Side-chain substitutions in a minibinder against a Chthonomonas OB-fold protein

The target is an OB-fold nucleic acid binding domain-containing protein from Chthonomonas sp.

Target sequence: ELPDKQEVLIGGIVTSVKLFTSKKSGEPMAFFILEDMTGNVSCTIFPTAFAAQRQNLEKDRVVLVRGRTSHRERVRDDDEDDTPIVEILAEEISPLTESMVSAARKASRIVVRLDPTRPETLRFVRDTIEQHRGNGNACPVYLRINRRDKAYEVRTELFAEYTDDFRQAVEHFLGRQAVWVE

Starting minibinder: MRVYIEFVQLPDGRDILYILDEEDEIALVWYSDEGLYEASLEEFRRFLREVEGLSPEEVAEKFKEFVEEVKRRQ

A model of the two together, with the target as the first chain:
């Protein structure tokens, strides 16, 4: 369960869009429903953000929403259910491809095992990652270095799309099982 | 764990990977395609202070010199 006012990044399909005019400013805003495999959530996007993001807010579009949680009080003030109504105050909406959604559900990172006895492997790995950056299905890349029975793990600033081509390129150079997803 | 790691690319495309392992009091340094070399943690921290504030080109030259000195001692 998410706490109130927490910044979140949530992906899903826009299943409903309802346009409003703000009574305070007269500017357009929207309410929408974001649905994934586990359920749905109500989202509100206020006029300033809506003006910047409206081109990405269409029914049946798969999007990534950045925003903050908001716990609304129930209007009737009723003891039957103390669970607050949770909605997302959307700030940014980005399109998602189906591949990005699939990657987010299956893997969180790519791990490449470096061989420190081969000096050229660091440059090879960087070059290969950069050739396979992908478009919307990228995972962060971590490097693993084993030395003296210790394993060091390096979070890089690099991202790559884990495809058969990428895996084959790395394994061809570094050997079998030198790259995987977790 | 008391391990600090940096993996950065200099403007000329060369890579620097270093690992500071406080438990073993060592630094592991991989500059460009020179490979991974071990130095003492104290020695490497002093080196990092010496390059603080230098331009990226100067830092690259100093890293090369540092790695060559470490190699010479092996």
């Amino acid at each position: 369960e998410l706490p109130d006012k927490q910044e979140v990044l949530i992906g899903g399909i826009v299943t409903s869009v309802k346009l409003f005019t703000s009574k305070k400013s007269g500017e357009p805003m929207a309410f929408f429903i974001l649905e994934d495999m586990t359920g749905n959530v109500s989202c509100t996007i206020f006029p300033t953000a809506f003006a910047a993001q409206r081109q990405n807010l269409e029914k049946d579009r798969v999007v990534l929403v950045r925003g903050r949680t908001s716990h609304r009080e129930r209007v009737r003030d009723d003891d039957e259910d103390d669970t607050p109504i949770v909605e997302i105050l959307a700030e940014e909406i980005s399109p998602l491809t189906e591949s990005m959604v699939s990657a987010a559900r299956k893997a969180s990172r790519i791990v490449v095992r470096l061989d420190p006895t081969r000096p050229e492997t660091l440059r090879f790995v960087r070059d290969t990652i950069e050739q396979h950056r992908g478009n919307g299905n990228a995972c962060p890349v971590y490097l693993r270095i084993n030395r003296r029975d210790k394993a060091y793990e390096v979070r890089t600033e690099l991202f790559a799309e884990y495809t058969d081509d990428f895996r084959q390129a790395v394994e061809h150079f570094l050997g079998r099982q030198a790259v995987w997803v977790e | 764990m008391r391990v600090y790691i940096e993996f950065v690319q200099l403007p000329d495309g060369r890579d620097i990977l270093y690992i500071l392992d406080e438990e073993d009091e060592i630094a592991l340094v991989w500059y460009s395609d020179e490979g991974l070399y071990e130095a003492s943690l104290e020695e490497f921290r002093r080196f990092l202070r010496e390059v603080e504030g230098l331009s990226p080109e100067e830092v690259a030259e100093k890293f090369k010199e540092f790695v060559e000195e470490v190699k010479r001692r092996q």

The binder has 74 residues, so every residue numbered above 100 here belongs to the target. The site spans a target loop (L114 to P119), a helix bearing L122, R123 and R126, and strands bearing L143, R147, K150, Y152 and V154. The starting binder covers the nonpolar part with strand residues, including F7, L17, I19 and W30, and sets acidic side chains against the surrounding arginines and lysine. All structures and binding changes are computed predictions, not laboratory measurements.

1. Following Q9L and S32A, the binder is predicted to bind more tightly than the starting design. L9 keeps the contact that glutamine makes with target R126 and also reaches L158, while the neighboring L10 backbone gains a hydrogen bond to R126. Loop residue 32 only grazes the target in either form. Added nonpolar contact at position 9 is a plausible cause, although neither substitution is tested alone. This becomes the working design.

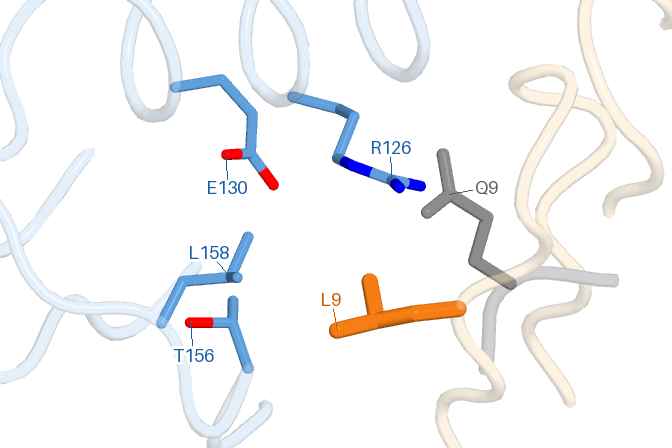
Q9L beside target R126, E130, T156 and L158, with the old side chain gray, the new one orange and target residues blue. The close-ups each come from a single predicted structure, whose polar contacts are dashed; a bond that most other predictions lack is treated as absent in the text.

2. Consider R14W, in the binder's second strand. Relative to the working design, predicted affinity is lowered. The indole rests against target R123, which the arginine only brushes, but nearby contacts shift and L9 parts from L158. A bulky ring here may disturb the fit against the target helix. R14 is retained.

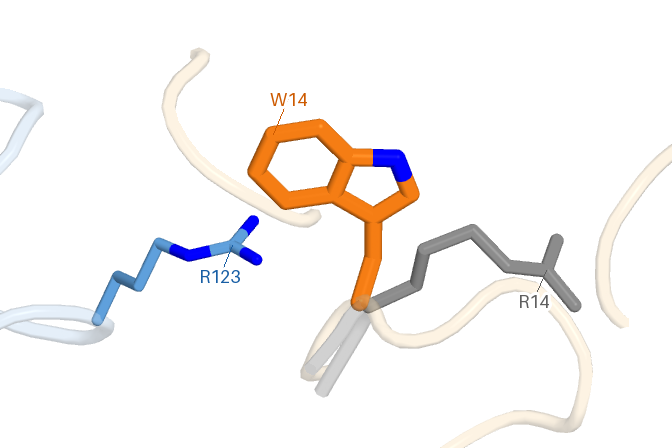
R14W beside target R123.

3. After I19L, also in the second strand, the computed affinity is lower. Both isomers lie against target Y152. Elsewhere, binder L17 gains contact with L122 and F7 loses contact with V154, an exchange that does not clearly explain the result. I19 stays.

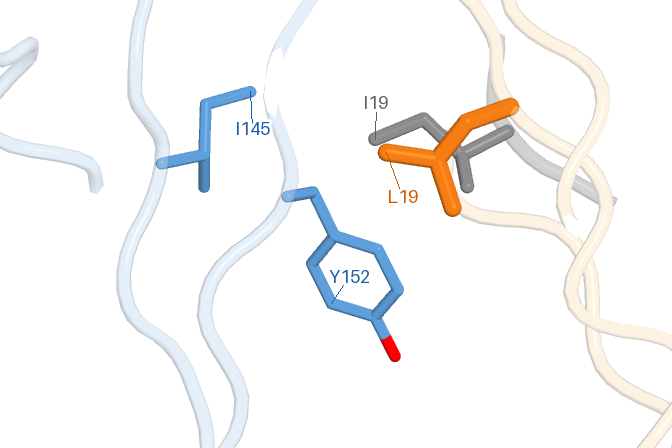
I19L with target I145 and Y152.

4. Following D15E, the binder is expected to bind far less tightly. Aspartate at this second-strand position forms a salt bridge with target R126. The longer glutamate keeps that bridge and reaches L122 and R123, but also brings its charge close to target D127. Repulsion between the carboxylates may outweigh the added contact, and the substitution is dropped.

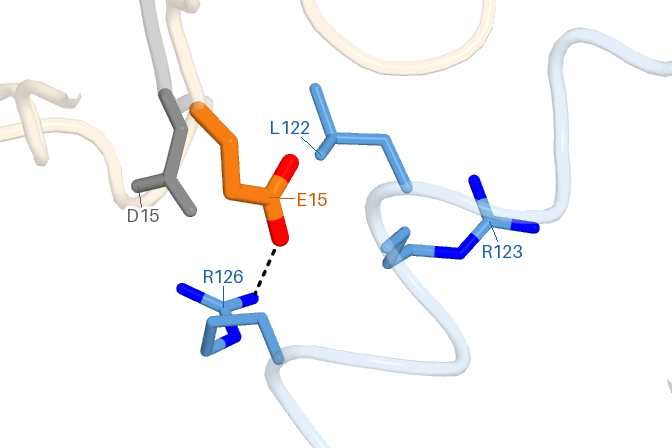
D15E with target L122, R123 and R126.

5. Consider D15P. Predicted affinity rises above that of the working design. Proline gives up the salt bridge to target R126 and nestles against L122, R123 and R126, while binder F7 shifts from L122 to L143. Proline meets the same helix residues as glutamate without placing a charge near D127, which suggests that this spot suits a compact, neutral side chain. P15 is carried forward.

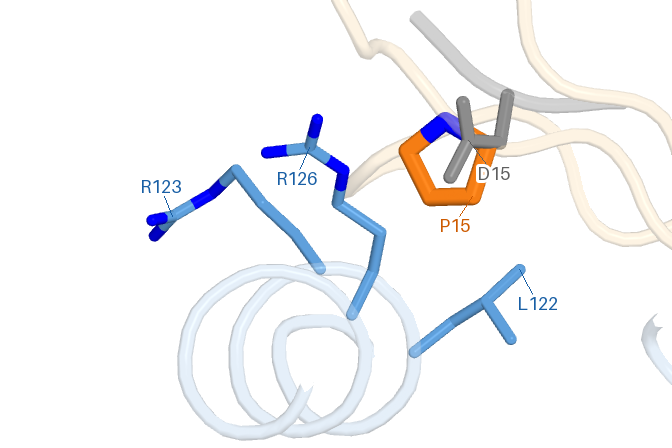
D15P with target L122, R123 and R126.

6. After R14Y, the modelled affinity is lower. R14 has no persistent target contact in the working design, whereas tyrosine leans on target R123 and hydrogen bonds to it. These gains do not account for the decline, but as with tryptophan, an aromatic ring against R123 accompanies a poorer prediction. The working design keeps R14.

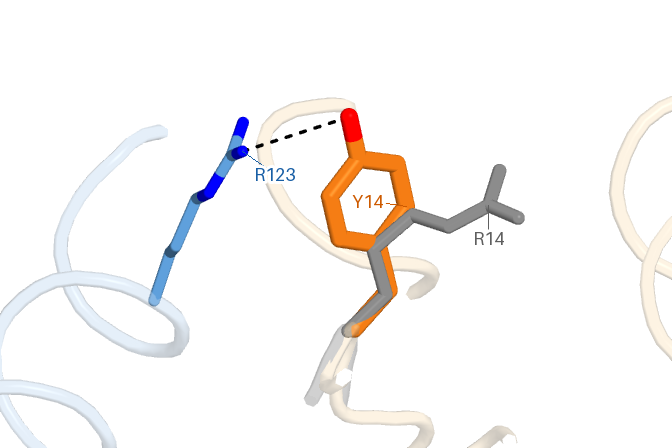
R14Y beside target R123.

7. Following W30F and E34F, the binder is predicted to bind less tightly. From the third strand, W30 contacts target L114, P116, P119, T121, L122 and I145 and donates a hydrogen bond to the P119 backbone. The smaller phenylalanine has no side-chain donor and retains only L122. Loop residue 34 skims P119 before and after, so loss of the indole is the likelier cause, though it is not isolated. Neither substitution is kept.

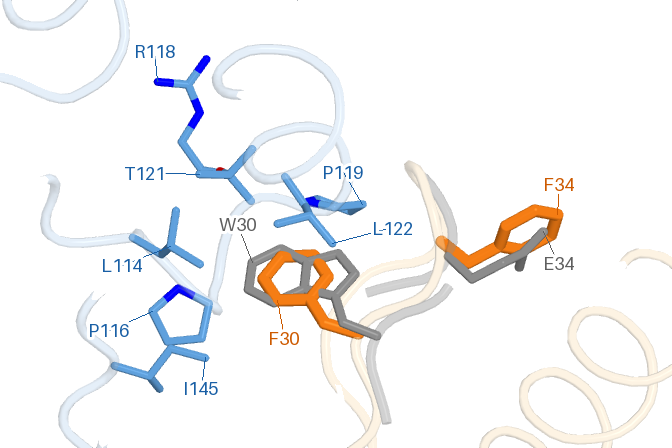
W30F and E34F with target residues including L114, P116, P119, L122 and I145.

8. Consider D21N together with D33E. Relative to the working design, computed affinity is greatly lowered. D21, in the second strand, forms a salt bridge with target K150 and a hydrogen bond with Y152; neutral asparagine loses both and simply rests against Y152. Binder V3 and I5 also leave that tyrosine. In the loop, E33 preserves the bridge to R123 but now touches acidic E120. Either the lost polar bonds or the neighboring acids could be responsible, and both substitutions are discarded.

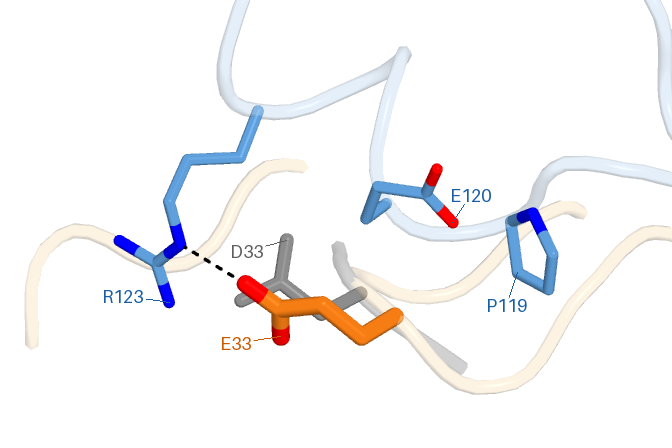
D33E with target P119, E120 and R123.

9. After I5G and I16L, the predicted affinity is higher. I5, in the first strand, contacts target Y152, E153 and V154, whereas glycine scarcely reaches V154. Binder L17 and I19 now meet V154 instead, with L17 leaving I145. Residue 16 remains at the fringe of L122. Removing bulk may let the second strand settle onto the target, although a contribution from L16 cannot be excluded. Both substitutions enter the working design.

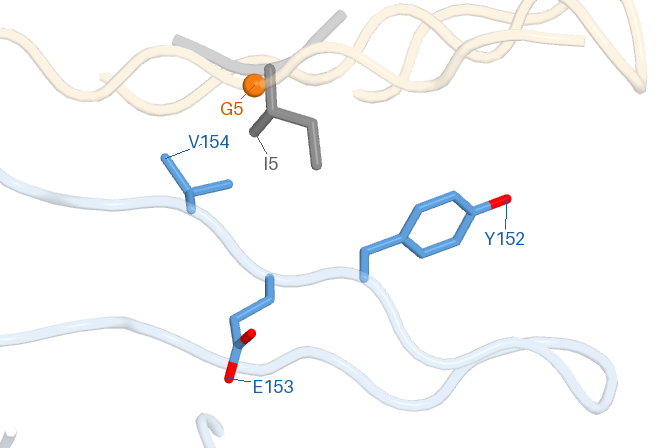
I5G with target Y152, E153 and V154.

10. Following F7L and E23Q, the binder is expected to bind about as tightly as the working design. In the first strand, leucine keeps target T156 and L158 but loses the ring's contacts with L122 and L143. In the loop, Q23 replaces a salt bridge to K150 with a hydrogen bond. The pair appears tolerated, perhaps because each preserves part of the original interaction, but it is not adopted.

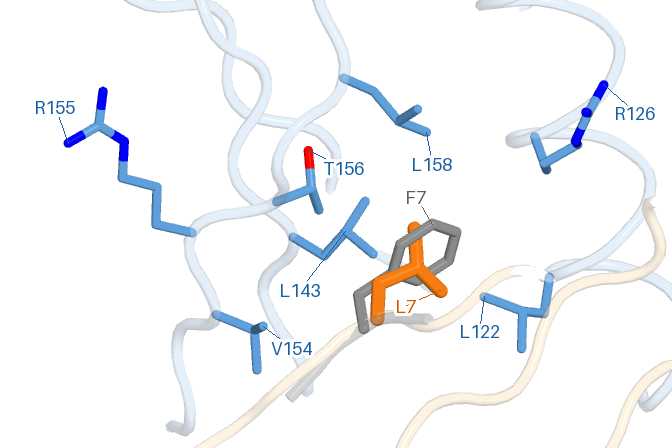
F7L with target residues including L122, L143, T156 and L158.

11. Consider L16V with L36A. Modelled affinity falls relative to the working design. Loop residue L36 lies against target P116 and I145, while alanine makes only glancing contact with P116. Binder L28 also separates from Y152. Position 16 stays marginal to the interface, so lost nonpolar contact at 36 is the more direct explanation, although valine could alter the binder's own strand. Both leucines remain.

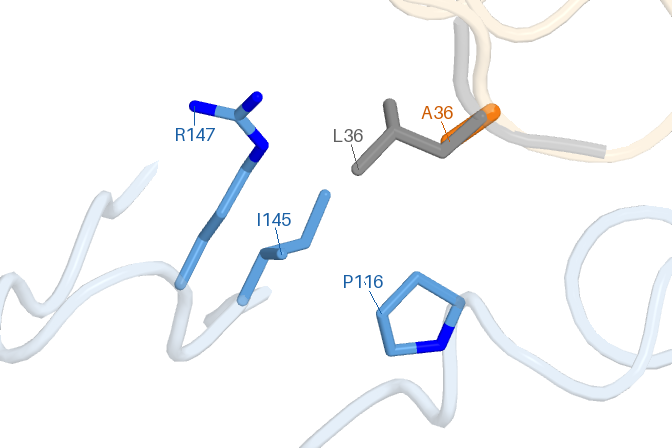
L36A with target P116, I145 and R147.

12. After R14L, the computed affinity is about the same. Leucine, like arginine, only brushes target R123 and R126. The positive charge therefore seems dispensable, and the earlier declines at this position may reflect the aromatic rings rather than removal of arginine. The working design is unchanged.

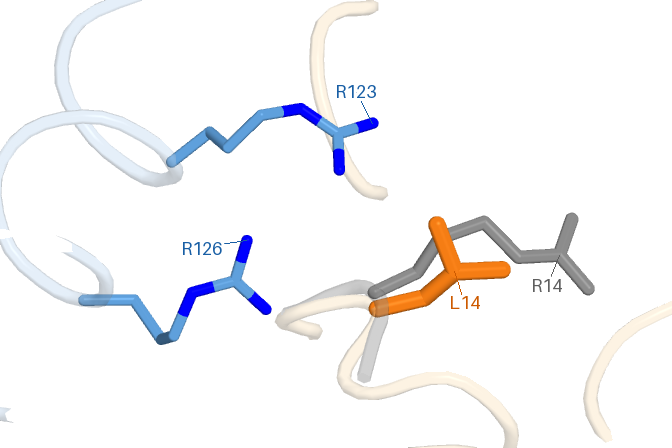
R14L with target R123 and R126.

13. Following A32L and L36F, the binder is predicted to bind roughly as tightly as the working design. F36 keeps target P116 and I145 and extends to R147, while L32 remains peripheral despite its size. Meanwhile, binder E38 no longer lies along R147, and W30 loses T121. The gains and losses may cancel, and neither substitution is carried forward.

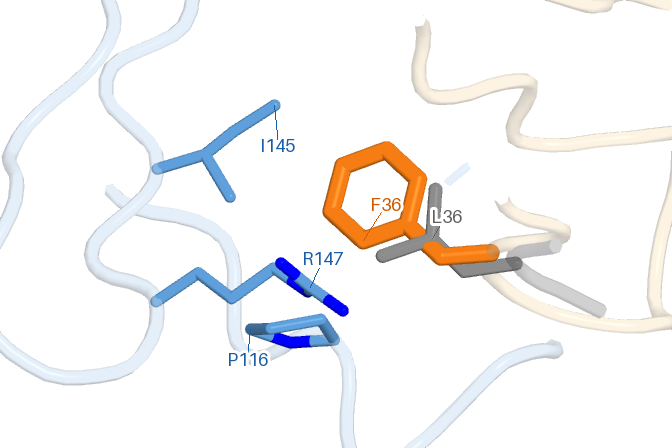
L36F with target P116, I145 and R147, the old binder superimposed on the new pose.

14. Consider F7Y with A32G. Relative to the working design, expected affinity is lowered. Y7 retains target L143, T156 and L158 but loses L122. G32 gives up a faint contact with R123, and binder P15 draws away from R126. A hydroxyl may be poorly accommodated among the target's leucines, or glycine may loosen the binder loop; this design cannot separate the two. F7 and A32 stay.

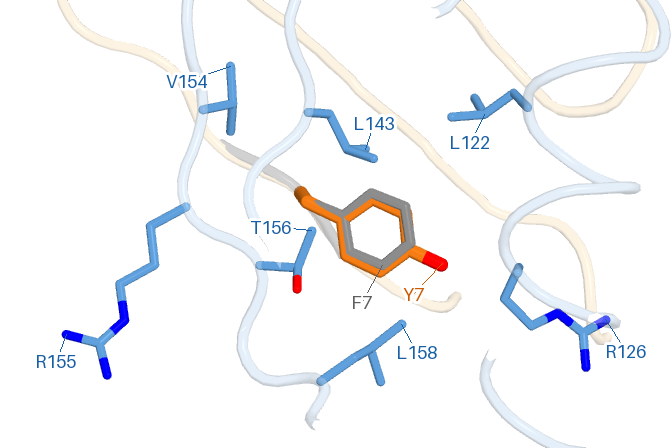
F7Y with target residues including L122, R126, L143, T156 and L158.

15. After L17N, the predicted affinity is much lower. Asparagine sits against the same target residues as leucine, L122 and V154, so this second-strand position changes in chemistry while keeping its partners. Placing an amide against these nonpolar side chains probably strips it of water without supplying replacement hydrogen bonds. Binder E38 also loses its close fit to R147. L17 is retained.

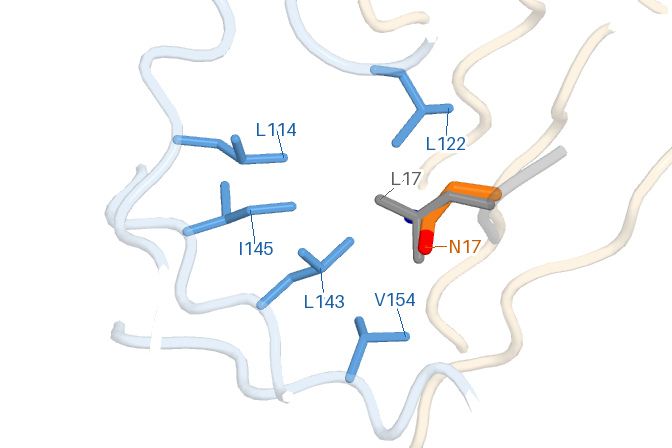
L17N with target L114, L122, L143, I145 and V154.

The best design overall is design 9, which carries I5G, Q9L, D15P, I16L and S32A. It is predicted to bind far more tightly than the starting minibinder, and its interface is modelled with confidence.

Final sequence: MRVYGEFVLLPDGRPLLYILDEEDEIALVWYADEGLYEASLEEFRRFLREVEGLSPEEVAEKFKEFVEEVKRRQ

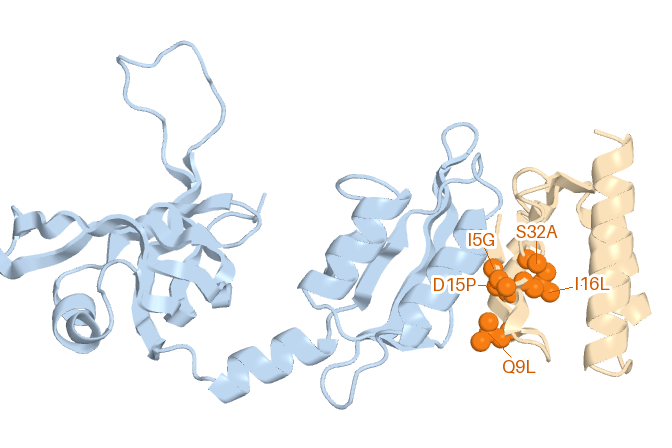
The final complex, with the target pale blue, the binder pale orange and side chains that differ from the start as orange spheres.

For this target, the predictions favor a nonpolar binder face bordered by acids. At the center, they favor leucine at 17 against target L122 and V154, isoleucine at 19 against Y152 and V154, and proline at 15 against the helix. Evidence from paired substitutions also supports tryptophan at 30, bonded to the P119 backbone, leucine at 9, and a sizable nonpolar side chain such as leucine or phenylalanine at 7 and 36. Glycine at 5 is favored in combination with leucine at 16. Around the edge, binder D21, E23 and D24 pair with target K150, D33 with R123, and E38 with R147 and R148, although the charge at 23 appears replaceable.

The predictions most strongly disfavor a polar amide at 17, glutamate at 15 near target D127, and D21N combined with D33E. They also count against tryptophan or tyrosine at 14, leucine at 19 and, in the pairs tested, tyrosine at 7 with glycine at 32, or a smaller side chain at 30 or 36.